# Reshaping a minibinder against a phage tail assembly protein

The surface this binder covers runs from a pair of β-strands across a hydrophobic patch to the face of a helix, with acidic residues around the rim. It belongs to a phage tail assembly protein from Streptosporangiaceae, and the sequence may represent just one domain.

Target sequence: MAKIHIGDDSVEFDLNHLPLHEGIALQKATGWRIKQLVEALQDGDMLAIAGLAWLALKRMGKDVTFADIESGVYPIDLASISVDVEEEPDPSLNGEAKTSPANA

Starting binder, 79 residues: SSKEEEFERVADKMVRKFPGKRVSFIDALRAVRYLLRRFGGEDDDEDYDEVVRSFNRTLERFLREYRKYLRRKEREEEQ

A model of the two together, with the target as the first chain:
């Protein structure tokens, strides 16, 4: 499962399993249905990215409106938004596939 | 070999271009777009759930290749 990071905080990110209220909030904020939002994300659309950042900030407990982000009242540096994936525990297969140093 | 092995090879090559300890969201999105067009069933939007599912899956696969790369880099530093 992917995680989105803004500063030192992170939350899980999974567009397949959005609670309905979050999906509605995203649609109201961005004007896109979720499929269209995903397509806009692939194009690097700043409004789509801002929508996800806003959702992440809300999950983190920040009292921030989408308008605050759009206006720059709550500034977000695009470079400060990052993603990773939580390391999955895989003691049997990951170790067995390459037991020597990872340099192969 | 399979398209899965080719995906991993291409993704591994891509992740080496990203400096730092994490991939920026914008860079990850651009990588996912490329990978979806090259390896995904992007022939059409036959199913709206498939669009979202394919995006999410490809993002996770790309980030896993990045994490593998970071782990190898860390092991090399310990030697």
């Amino acid at each position: 499962m992917a995680k989105i990071h803004i500063g030192d905080d992170s939350v899980e990110f999974d567009l397949n399993h959005l609670p309905l209220h979050e999906g509605i909030a995203l649609q109201k904020a961005t004007g896109w249905r979720i499929k269209q939002l995903v397509e806009a994300l692939q194009d690097g659309d700043m409004l789509a990215i801002a929508g996800l950042a806003w959702l992440a900030l809300k999950r983190m407990g920040k009292d921030v409106t989408f308008a605050d982000i759009e206006s720059g009242v709550y500034p977000i540096d695009l470079a400060s938004i990052s993603v990773d994936v939580e390391e999955e525990p895989d003691p049997s297969l990951n170790g067995e596939a390459k037991t020597s140093p990872a340099n192969a | 070999s399979s398209k899965e092995e080719e995906f991993e090879r291409v993704a591994d090559k891509m992740v080496r271009k990203f400096p730092g300890k994490r991939v920026s969201f914008i860079d990850a999105l651009r990588a996912v777009r490329y990978l979806l067009r090259r390896f995904g069933g992007e022939d059409d939007d036959e199913d709206y759930d498939e669009v979202v599912r394919s995006f999410n899956r490809t993002l996770e696969r790309f980030l896993r290749e990045y994490r593998k790369y970071l782990r190898r880099k860390e092991r090399e530093e310990e030697q």

The binder's Val23 and Phe25 make backbone hydrogen bonds with the target strand at Val83 and Ile81. Its second helix lies over the target's Leu41, Gln42 and Ile49, while its long third helix runs from the target's Lys35, past Leu15 and Phe13, to Asp84 and Glu87.

All structures and binding effects here are computed, not measured. Each variant is built on and compared with the template, the best design up to that point, and every change is in the binder.

## Val23Asn/Phe55Leu/Arg67Ala

Val23Asn/Phe55Leu/Arg67Ala appears to impair predicted binding severely. The variant cannot be placed reliably, so only the old contacts guide us. Phe55 lies against the target's Phe13, Leu15, Val38, Leu41 and Gln42, and Arg67 forms a salt bridge with target Asp84. Leucine offers less surface and alanine no charge, but the effects cannot be separated.

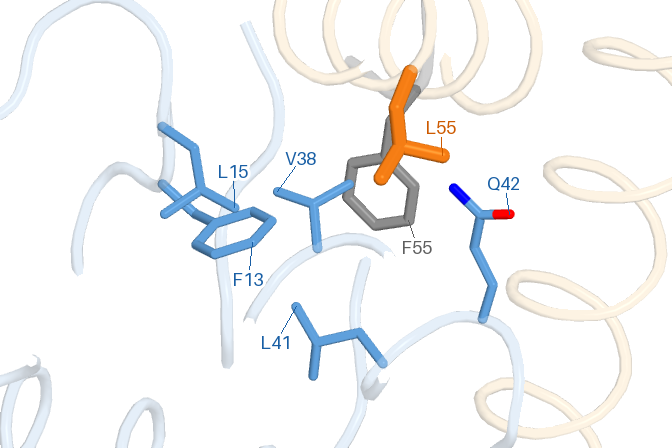
Phe55Leu, laid onto the template's pose near target Phe13, Leu15 and Val38, with the old side chain gray, the new one orange and target residues blue. Only one of the repeated predictions is pictured each time, with dashes for its possible hydrogen bonds; the text goes by what most predictions agree on, which may be fewer bonds.

## Ser24Lys

Checked in silico, Ser24Lys looks like an upgrade. Serine only grazes the target's Ile81 and Ser82, whereas lysine rests against its Ala79, and that extra reach may explain the gain. The binder's Glu60 also now sits close to target Asp14, a pairing of like charges. Lys24 enters the template.

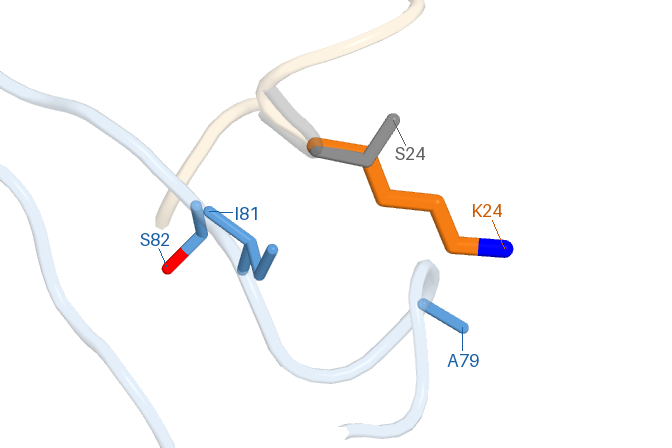
Ser24Lys beside target Ala79, Ile81 and Ser82.

## Phe25Leu/Asp44Ser/Glu60Val

Modelling Phe25Leu/Asp44Ser/Glu60Val suggests better binding. Leu25 keeps the backbone hydrogen bond to target Ile81 and the contacts with Ile81 and Leu52, but gives up Ile4 and Val83. Position 44 has no lasting contact either way. Val60 removes the charge near target Asp14, a plausible source of the gain, though nothing isolates it. All three changes are carried forward.

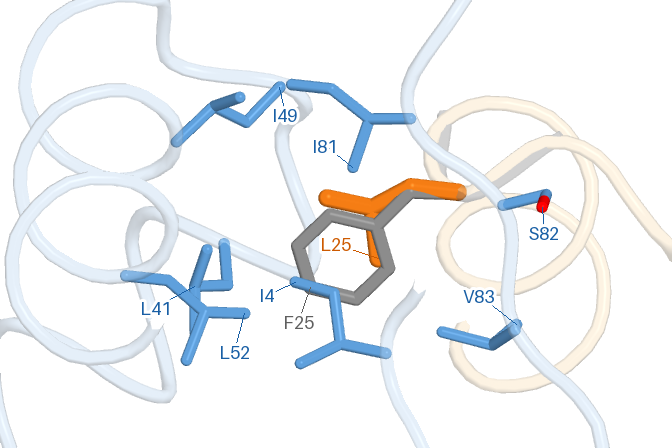
Phe25Leu among target Ile4, Leu52, Ile81 and Val83.

## Val23Pro/Val52Ala/Glu77Ala

The Val23Pro/Val52Ala/Glu77Ala variant is predicted to keep its affinity. Pro23 preserves the backbone hydrogen bond to target Val83 and adds packing there. Ala52 loses the target's Leu15 and Val38 but still meets Asn16, and position 77 stays off the interface. The template is unchanged.

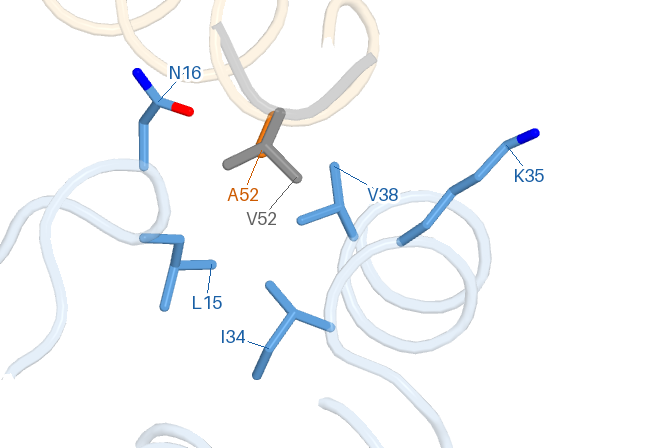
Val52Ala near target Leu15, Asn16 and Val38.

## Leu25Ser/Phe55Ile/Arg67Tyr

In the model, Leu25Ser/Phe55Ile/Arg67Tyr performs far worse than the template, and no dependable complex emerges. Serine would leave the target's Leu52 and Ile81 poorly covered, isoleucine replaces the ring over its Leu15 and Val38, and tyrosine cannot form the salt bridge to its Asp84. Any of these could contribute.

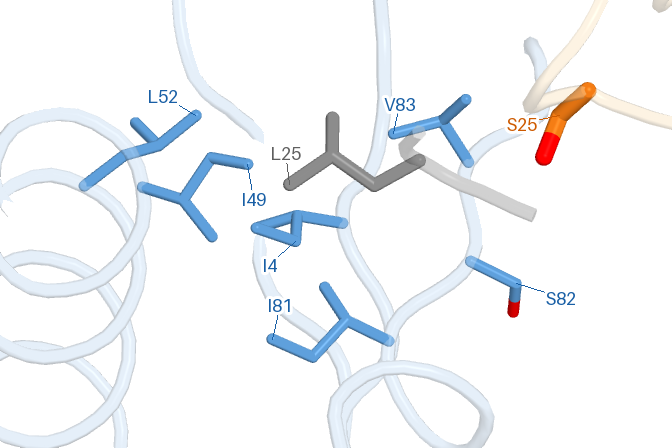
Leu25Ser, laid onto the template's pose near target Leu52 and Ile81.

## Glu46Ile/Val51Gln/Asn56Val

Glu46Ile/Val51Gln/Asn56Val appears to leave predicted binding about the same. Position 46 loses a faint contact with target Lys35, and Gln51 only brushes that lysine where valine sat against it. Val56 trades the hydrogen bond to target Asp14 for contact with Asn16, to which the binder's Arg53 now makes a backbone hydrogen bond. Losses and gains may cancel, and the template stays.

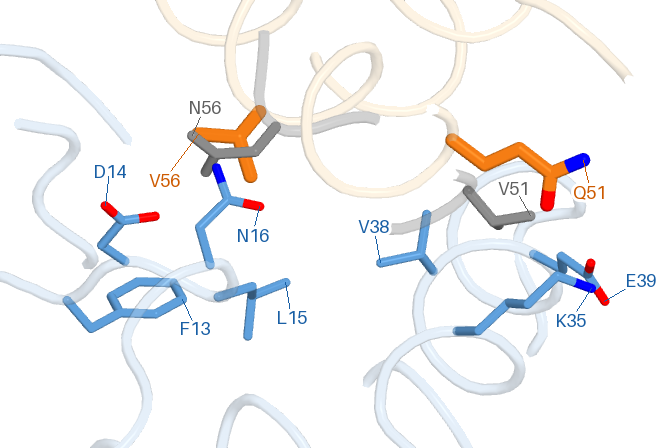
Asn56Val and Val51Gln with target Asp14, Asn16, Lys35 and Val38.

## Arg53Gln/Leu63Asn/Arg67Leu

In silico, Arg53Gln/Leu63Asn/Arg67Leu looks like a large downgrade. Gln53 engages target Asn16 more closely than arginine did, and Asn63 still lies along the target's Val83, Asp84 and Val85, although it puts a polar amide beside the valines. Leu67 touches target Glu87 but loses both the salt bridge to Asp84 and the hydrogen bond to the Val85 backbone. The latter two changes are the likelier culprits.

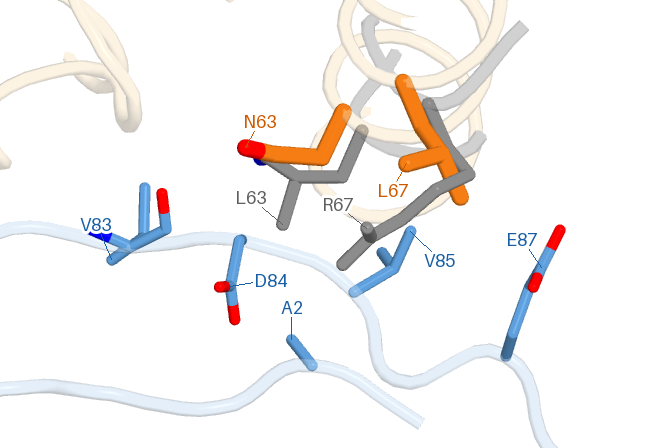
Leu63Asn and Arg67Leu along target Val83, Asp84, Val85 and Glu87.

## Val51Lys/Arg64Lys/Arg71Gln

The calculation for Val51Lys/Arg64Lys/Arg71Gln suggests essentially unchanged binding. Lys51 leaves the target's Lys35 and skims its Val38 and Glu39. Positions 64 and 71 make only glancing contact with target Val85 and Glu87, before and after. These sites seem peripheral, and the template is retained.

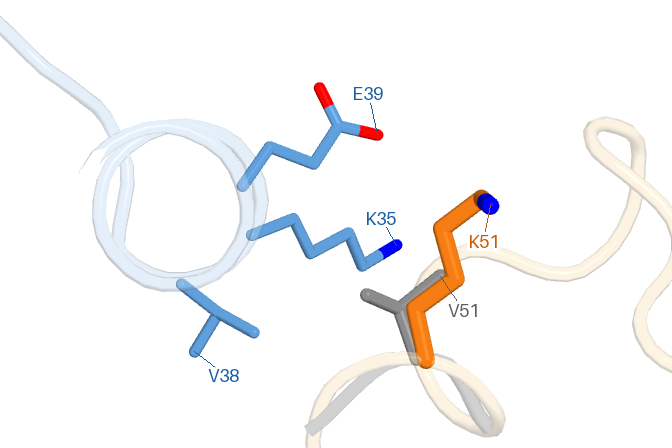
Val51Lys near target Lys35, Val38 and Glu39.

## Val23Asn/Tyr48His/Leu59Gln

The Val23Asn/Tyr48His/Leu59Gln variant is predicted to lose much of its affinity, and its position on the target is uncertain. In the template, Tyr48 covers the target's Ile34 and Lys35, and Leu59 meets its Phe13, an aromatic neighbor likely to suit glutamine less well. Val23Asn has now appeared in two heavy losses, though never alone.

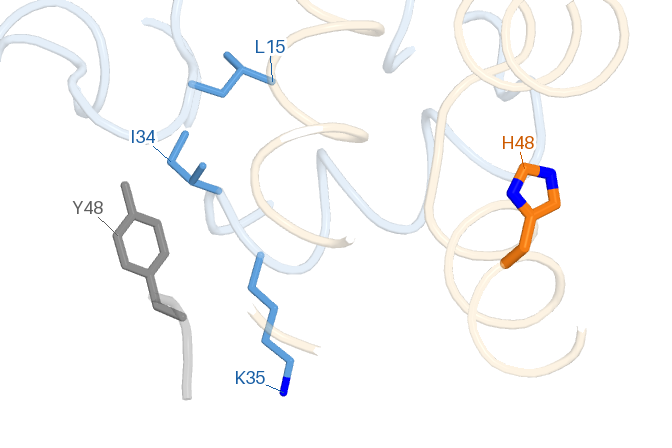
Tyr48His, laid onto the template's pose near target Leu15, Ile34 and Lys35.

## Leu63Asn

Leu63Asn is computed to perform far worse than the template, with no trustworthy binding geometry. Here the cause is a single change. Leucine lies over the target's Val83, Asp84 and Val85, and burying an amide there probably costs hydration while giving little hydrophobic contact. This change could by itself account for the loss with Arg53Gln/Leu63Asn/Arg67Leu.

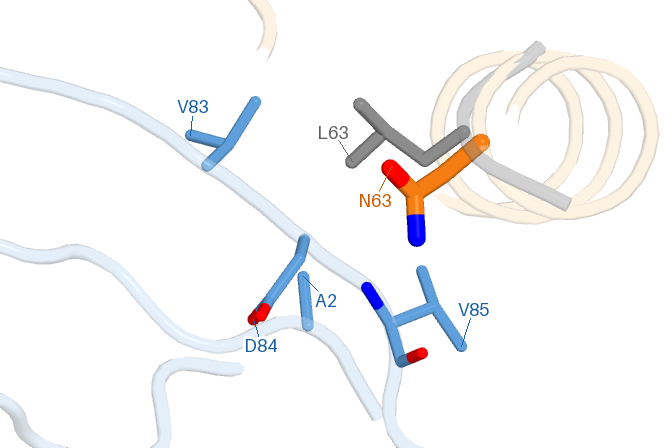
Leu63Asn beside target Ala2, Val83, Asp84 and Val85.

## Arg22Tyr/Arg53Val/Leu59Tyr

Arg22Tyr/Arg53Val/Leu59Tyr appears to weaken predicted binding greatly, leaving the complex ill defined. Arg22 normally stretches across the target's His5, Ser82 and Asp84 and hydrogen bonds to Ser82, which a rigid ring may not reproduce. Tyr59 might crowd target Phe13. Arg53 has little contact to lose.

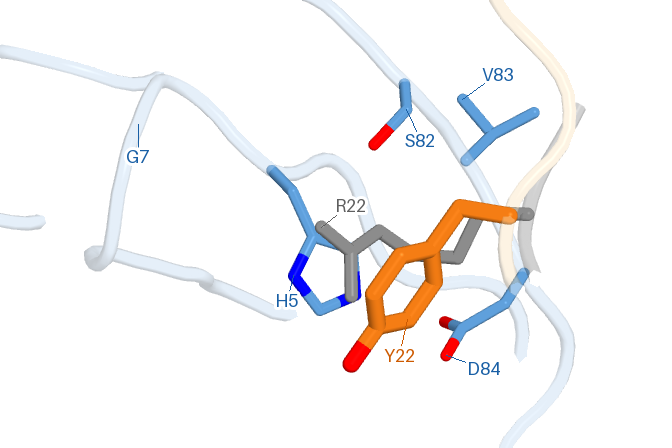
Arg22Tyr near target His5, Ser82 and Asp84.

## Arg22His/Leu25Ile/Asn56Phe

By computation, Arg22His/Leu25Ile/Asn56Phe looks like a steep downgrade, again without a reliable placement. Histidine lacks arginine's reach over the target strands, isoleucine brings a branch close to the backbone that pairs with target Ile81, and phenylalanine cannot hydrogen bond to target Asp14. That bond was lost harmlessly in the variant carrying Asn56Val, so its absence alone is an unlikely explanation.

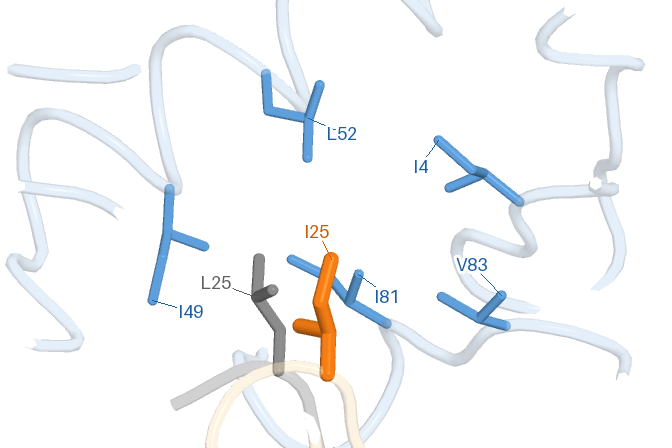
Leu25Ile among target Ile4, Leu52, Ile81 and Val83.

## Lys24Tyr/Leu36Thr/Phe55Gln

Modelling Lys24Tyr/Leu36Thr/Phe55Gln suggests poorer binding. Tyr24 keeps the contact with target Ala79, but Thr36 no longer reaches target Gln42. Gln55 hydrogen bonds to that glutamine and still touches target Val38, while losing Leu15. The new polar bond may not repay the lost hydrophobic cover.

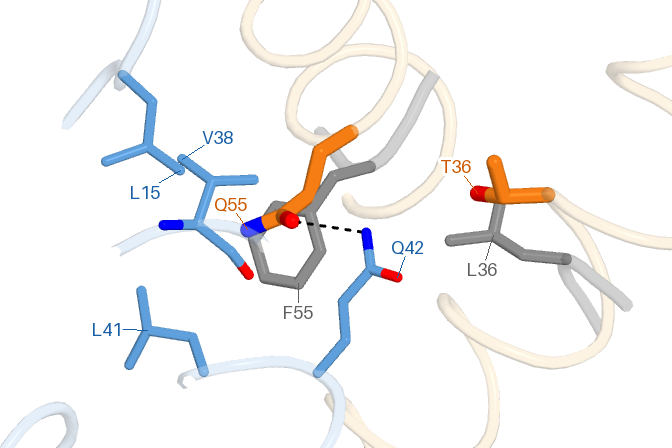
Phe55Gln and Leu36Thr near target Leu15, Val38 and Gln42.

## Glu46Leu/Tyr48Asp/Val52Ala

The Glu46Leu/Tyr48Asp/Val52Ala variant is predicted to gain affinity. Leu46 makes a backbone hydrogen bond to target Lys35, which glutamate only grazed. Asp48 gives up the target's Ile34, stays against its Lys35 and forms a salt bridge with its Arg33. Ala52 retains only target Asn16, while the binder's Val51 picks up Val38. An acid suits this basic patch, but the credit cannot be divided. All three changes join the template.

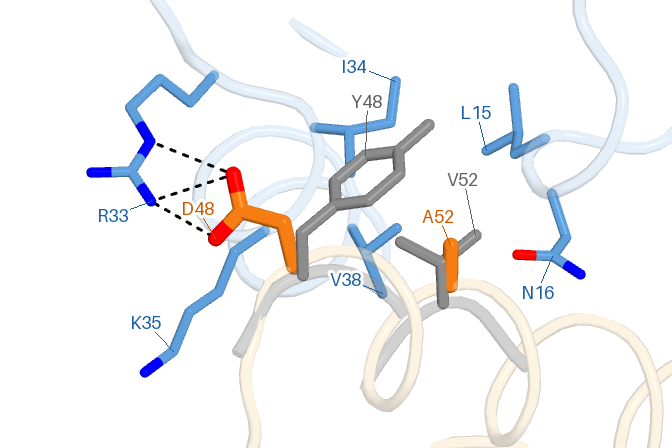
Val52Ala and Tyr48Asp near target Asn16, Arg33, Lys35 and Val38.

## Lys24Asn/Leu36Ile/Asp43Glu

In the model, Lys24Asn/Leu36Ile/Asp43Glu performs on a par with the template, which is kept. Asn24 has only light contacts around target Ala79, but the binder's Leu25 and Ile26 gain contacts with target Ile49 and Leu78, perhaps compensating. Position 36 skims target Gln42 either way, and the binder's position 43 has no persistent partner.

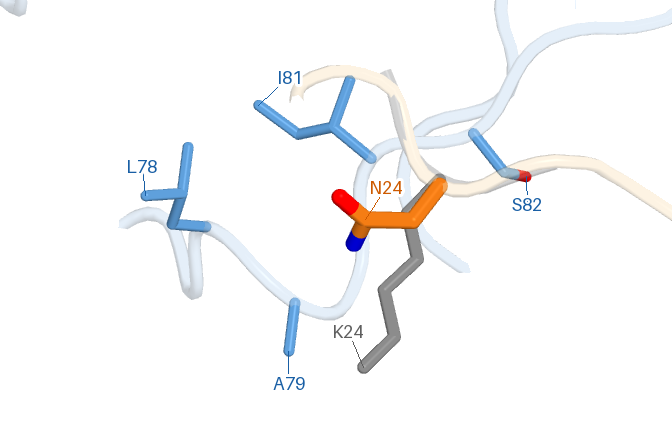
Lys24Asn beside target Leu78, Ala79, Ile81 and Ser82.

## Leu25Met/Asp49Leu/Phe55Val

Leu25Met/Asp49Leu/Phe55Val appears to impair predicted binding. Met25 keeps its hold on target Ile81 and exchanges Leu52 for Ile4 and Val83. The binder's position 49 stays marginal. Val55 loses target Leu15, as glutamine did, and although the binder's Asn56 now contacts that leucine, it may be a poor substitute for the ring.

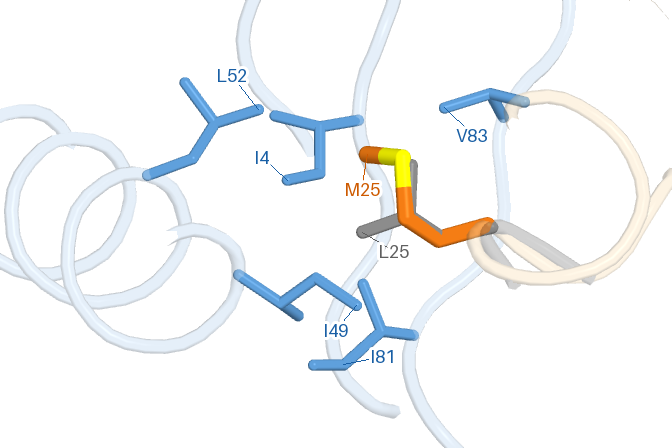
Leu25Met among target Ile4, Leu52, Ile81 and Val83.

## Val23Tyr/Asp48Glu/Leu63Arg

Checked in silico, Val23Tyr/Asp48Glu/Leu63Arg looks like a major downgrade, with no convincing complex. Tyrosine adds bulk where the backbone pairs with target Val83, and glutamate lengthens the side chain bridging to target Arg33. Given the asparagine result at position 63, a charge against the target's Val83 and Val85 is a natural suspect.

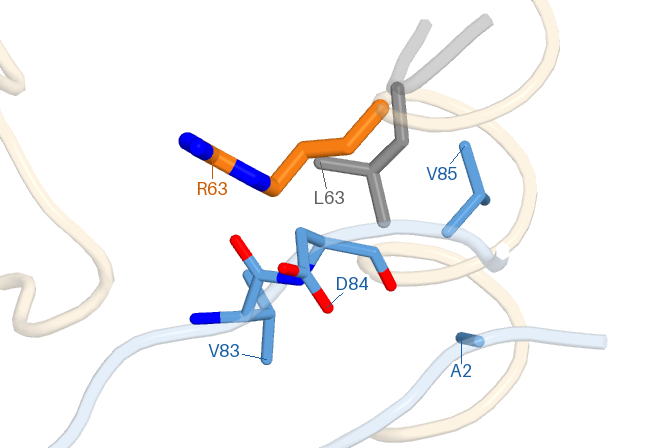
Leu63Arg, laid onto the template's pose near target Val83, Asp84 and Val85.

## Arg22Ile/Asp48Glu/Val60Thr

The calculation for Arg22Ile/Asp48Glu/Val60Thr suggests far poorer binding, and the binder's placement is unresolved. Isoleucine cannot supply arginine's hydrogen bond to target Ser82, while position 60 has only faint contacts to disturb. Asp48Glu recurs, but always alongside other suspect changes, so its own cost is unknown.

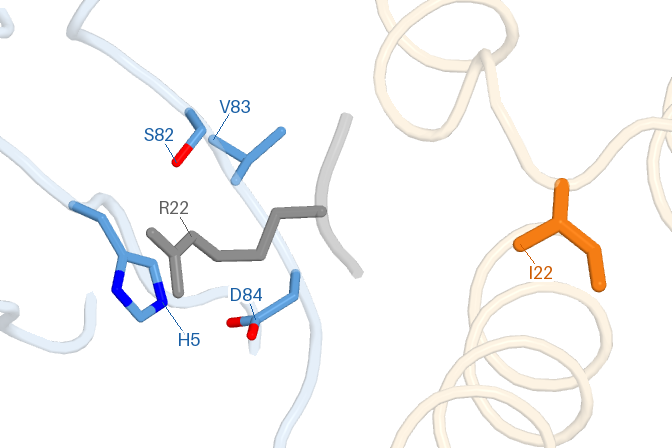
Arg22Ile, laid onto the template's pose near target His5, Ser82 and Asp84.

## The best design

The best design carries Ser24Lys/Phe25Leu/Asp44Ser/Glu46Leu/Tyr48Asp/Val52Ala/Glu60Val. It is predicted to bind far better than the starting binder, with a confidently modelled interface.

Final sequence: SSKEEEFERVADKMVRKFPGKRVKLIDALRAVRYLLRRFGGEDSDLDDDEVARSFNRTLVRFLREYRKYLRRKEREEEQ

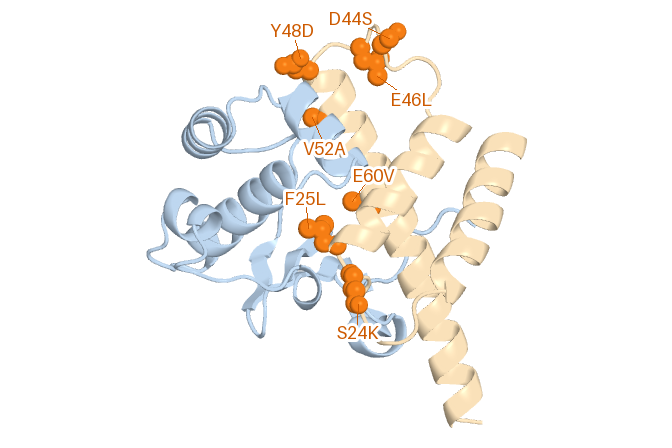
The whole final complex, with the target pale blue, the binder pale orange and the side chains that differ from the start as orange spheres.

## What this target wants from a binder

The predictions favor backbone pairing with the target's Ile81 and Val83, backed by hydrophobic side chains. The clearest requirement is binder Leu63 over target Val83 and Val85. Grouped changes also point to Leu25 against target Leu52 and Ile81, Phe55 over target Leu15 and Val38, and Leu59 against target Phe13. Binder Leu29, never varied, covers target Leu41 and Ile49.

Around this core, the predictions favor long side chains and complementary charges: binder Arg22 across the target strands, Lys24 reaching target Ala79, Arg67 at target Asp84, Asp48 at target Arg33, and a neutral residue at position 60 near target Asp14. Of these, only Lys24 was tested alone. Binder positions 51, 52, 64 and 71 look tolerant, and position 23 accepts valine or proline.

The changes to avoid, by the same predictions, are polar residues at the hydrophobic positions, smaller side chains in place of Phe55, and removal of Arg22 or Arg67.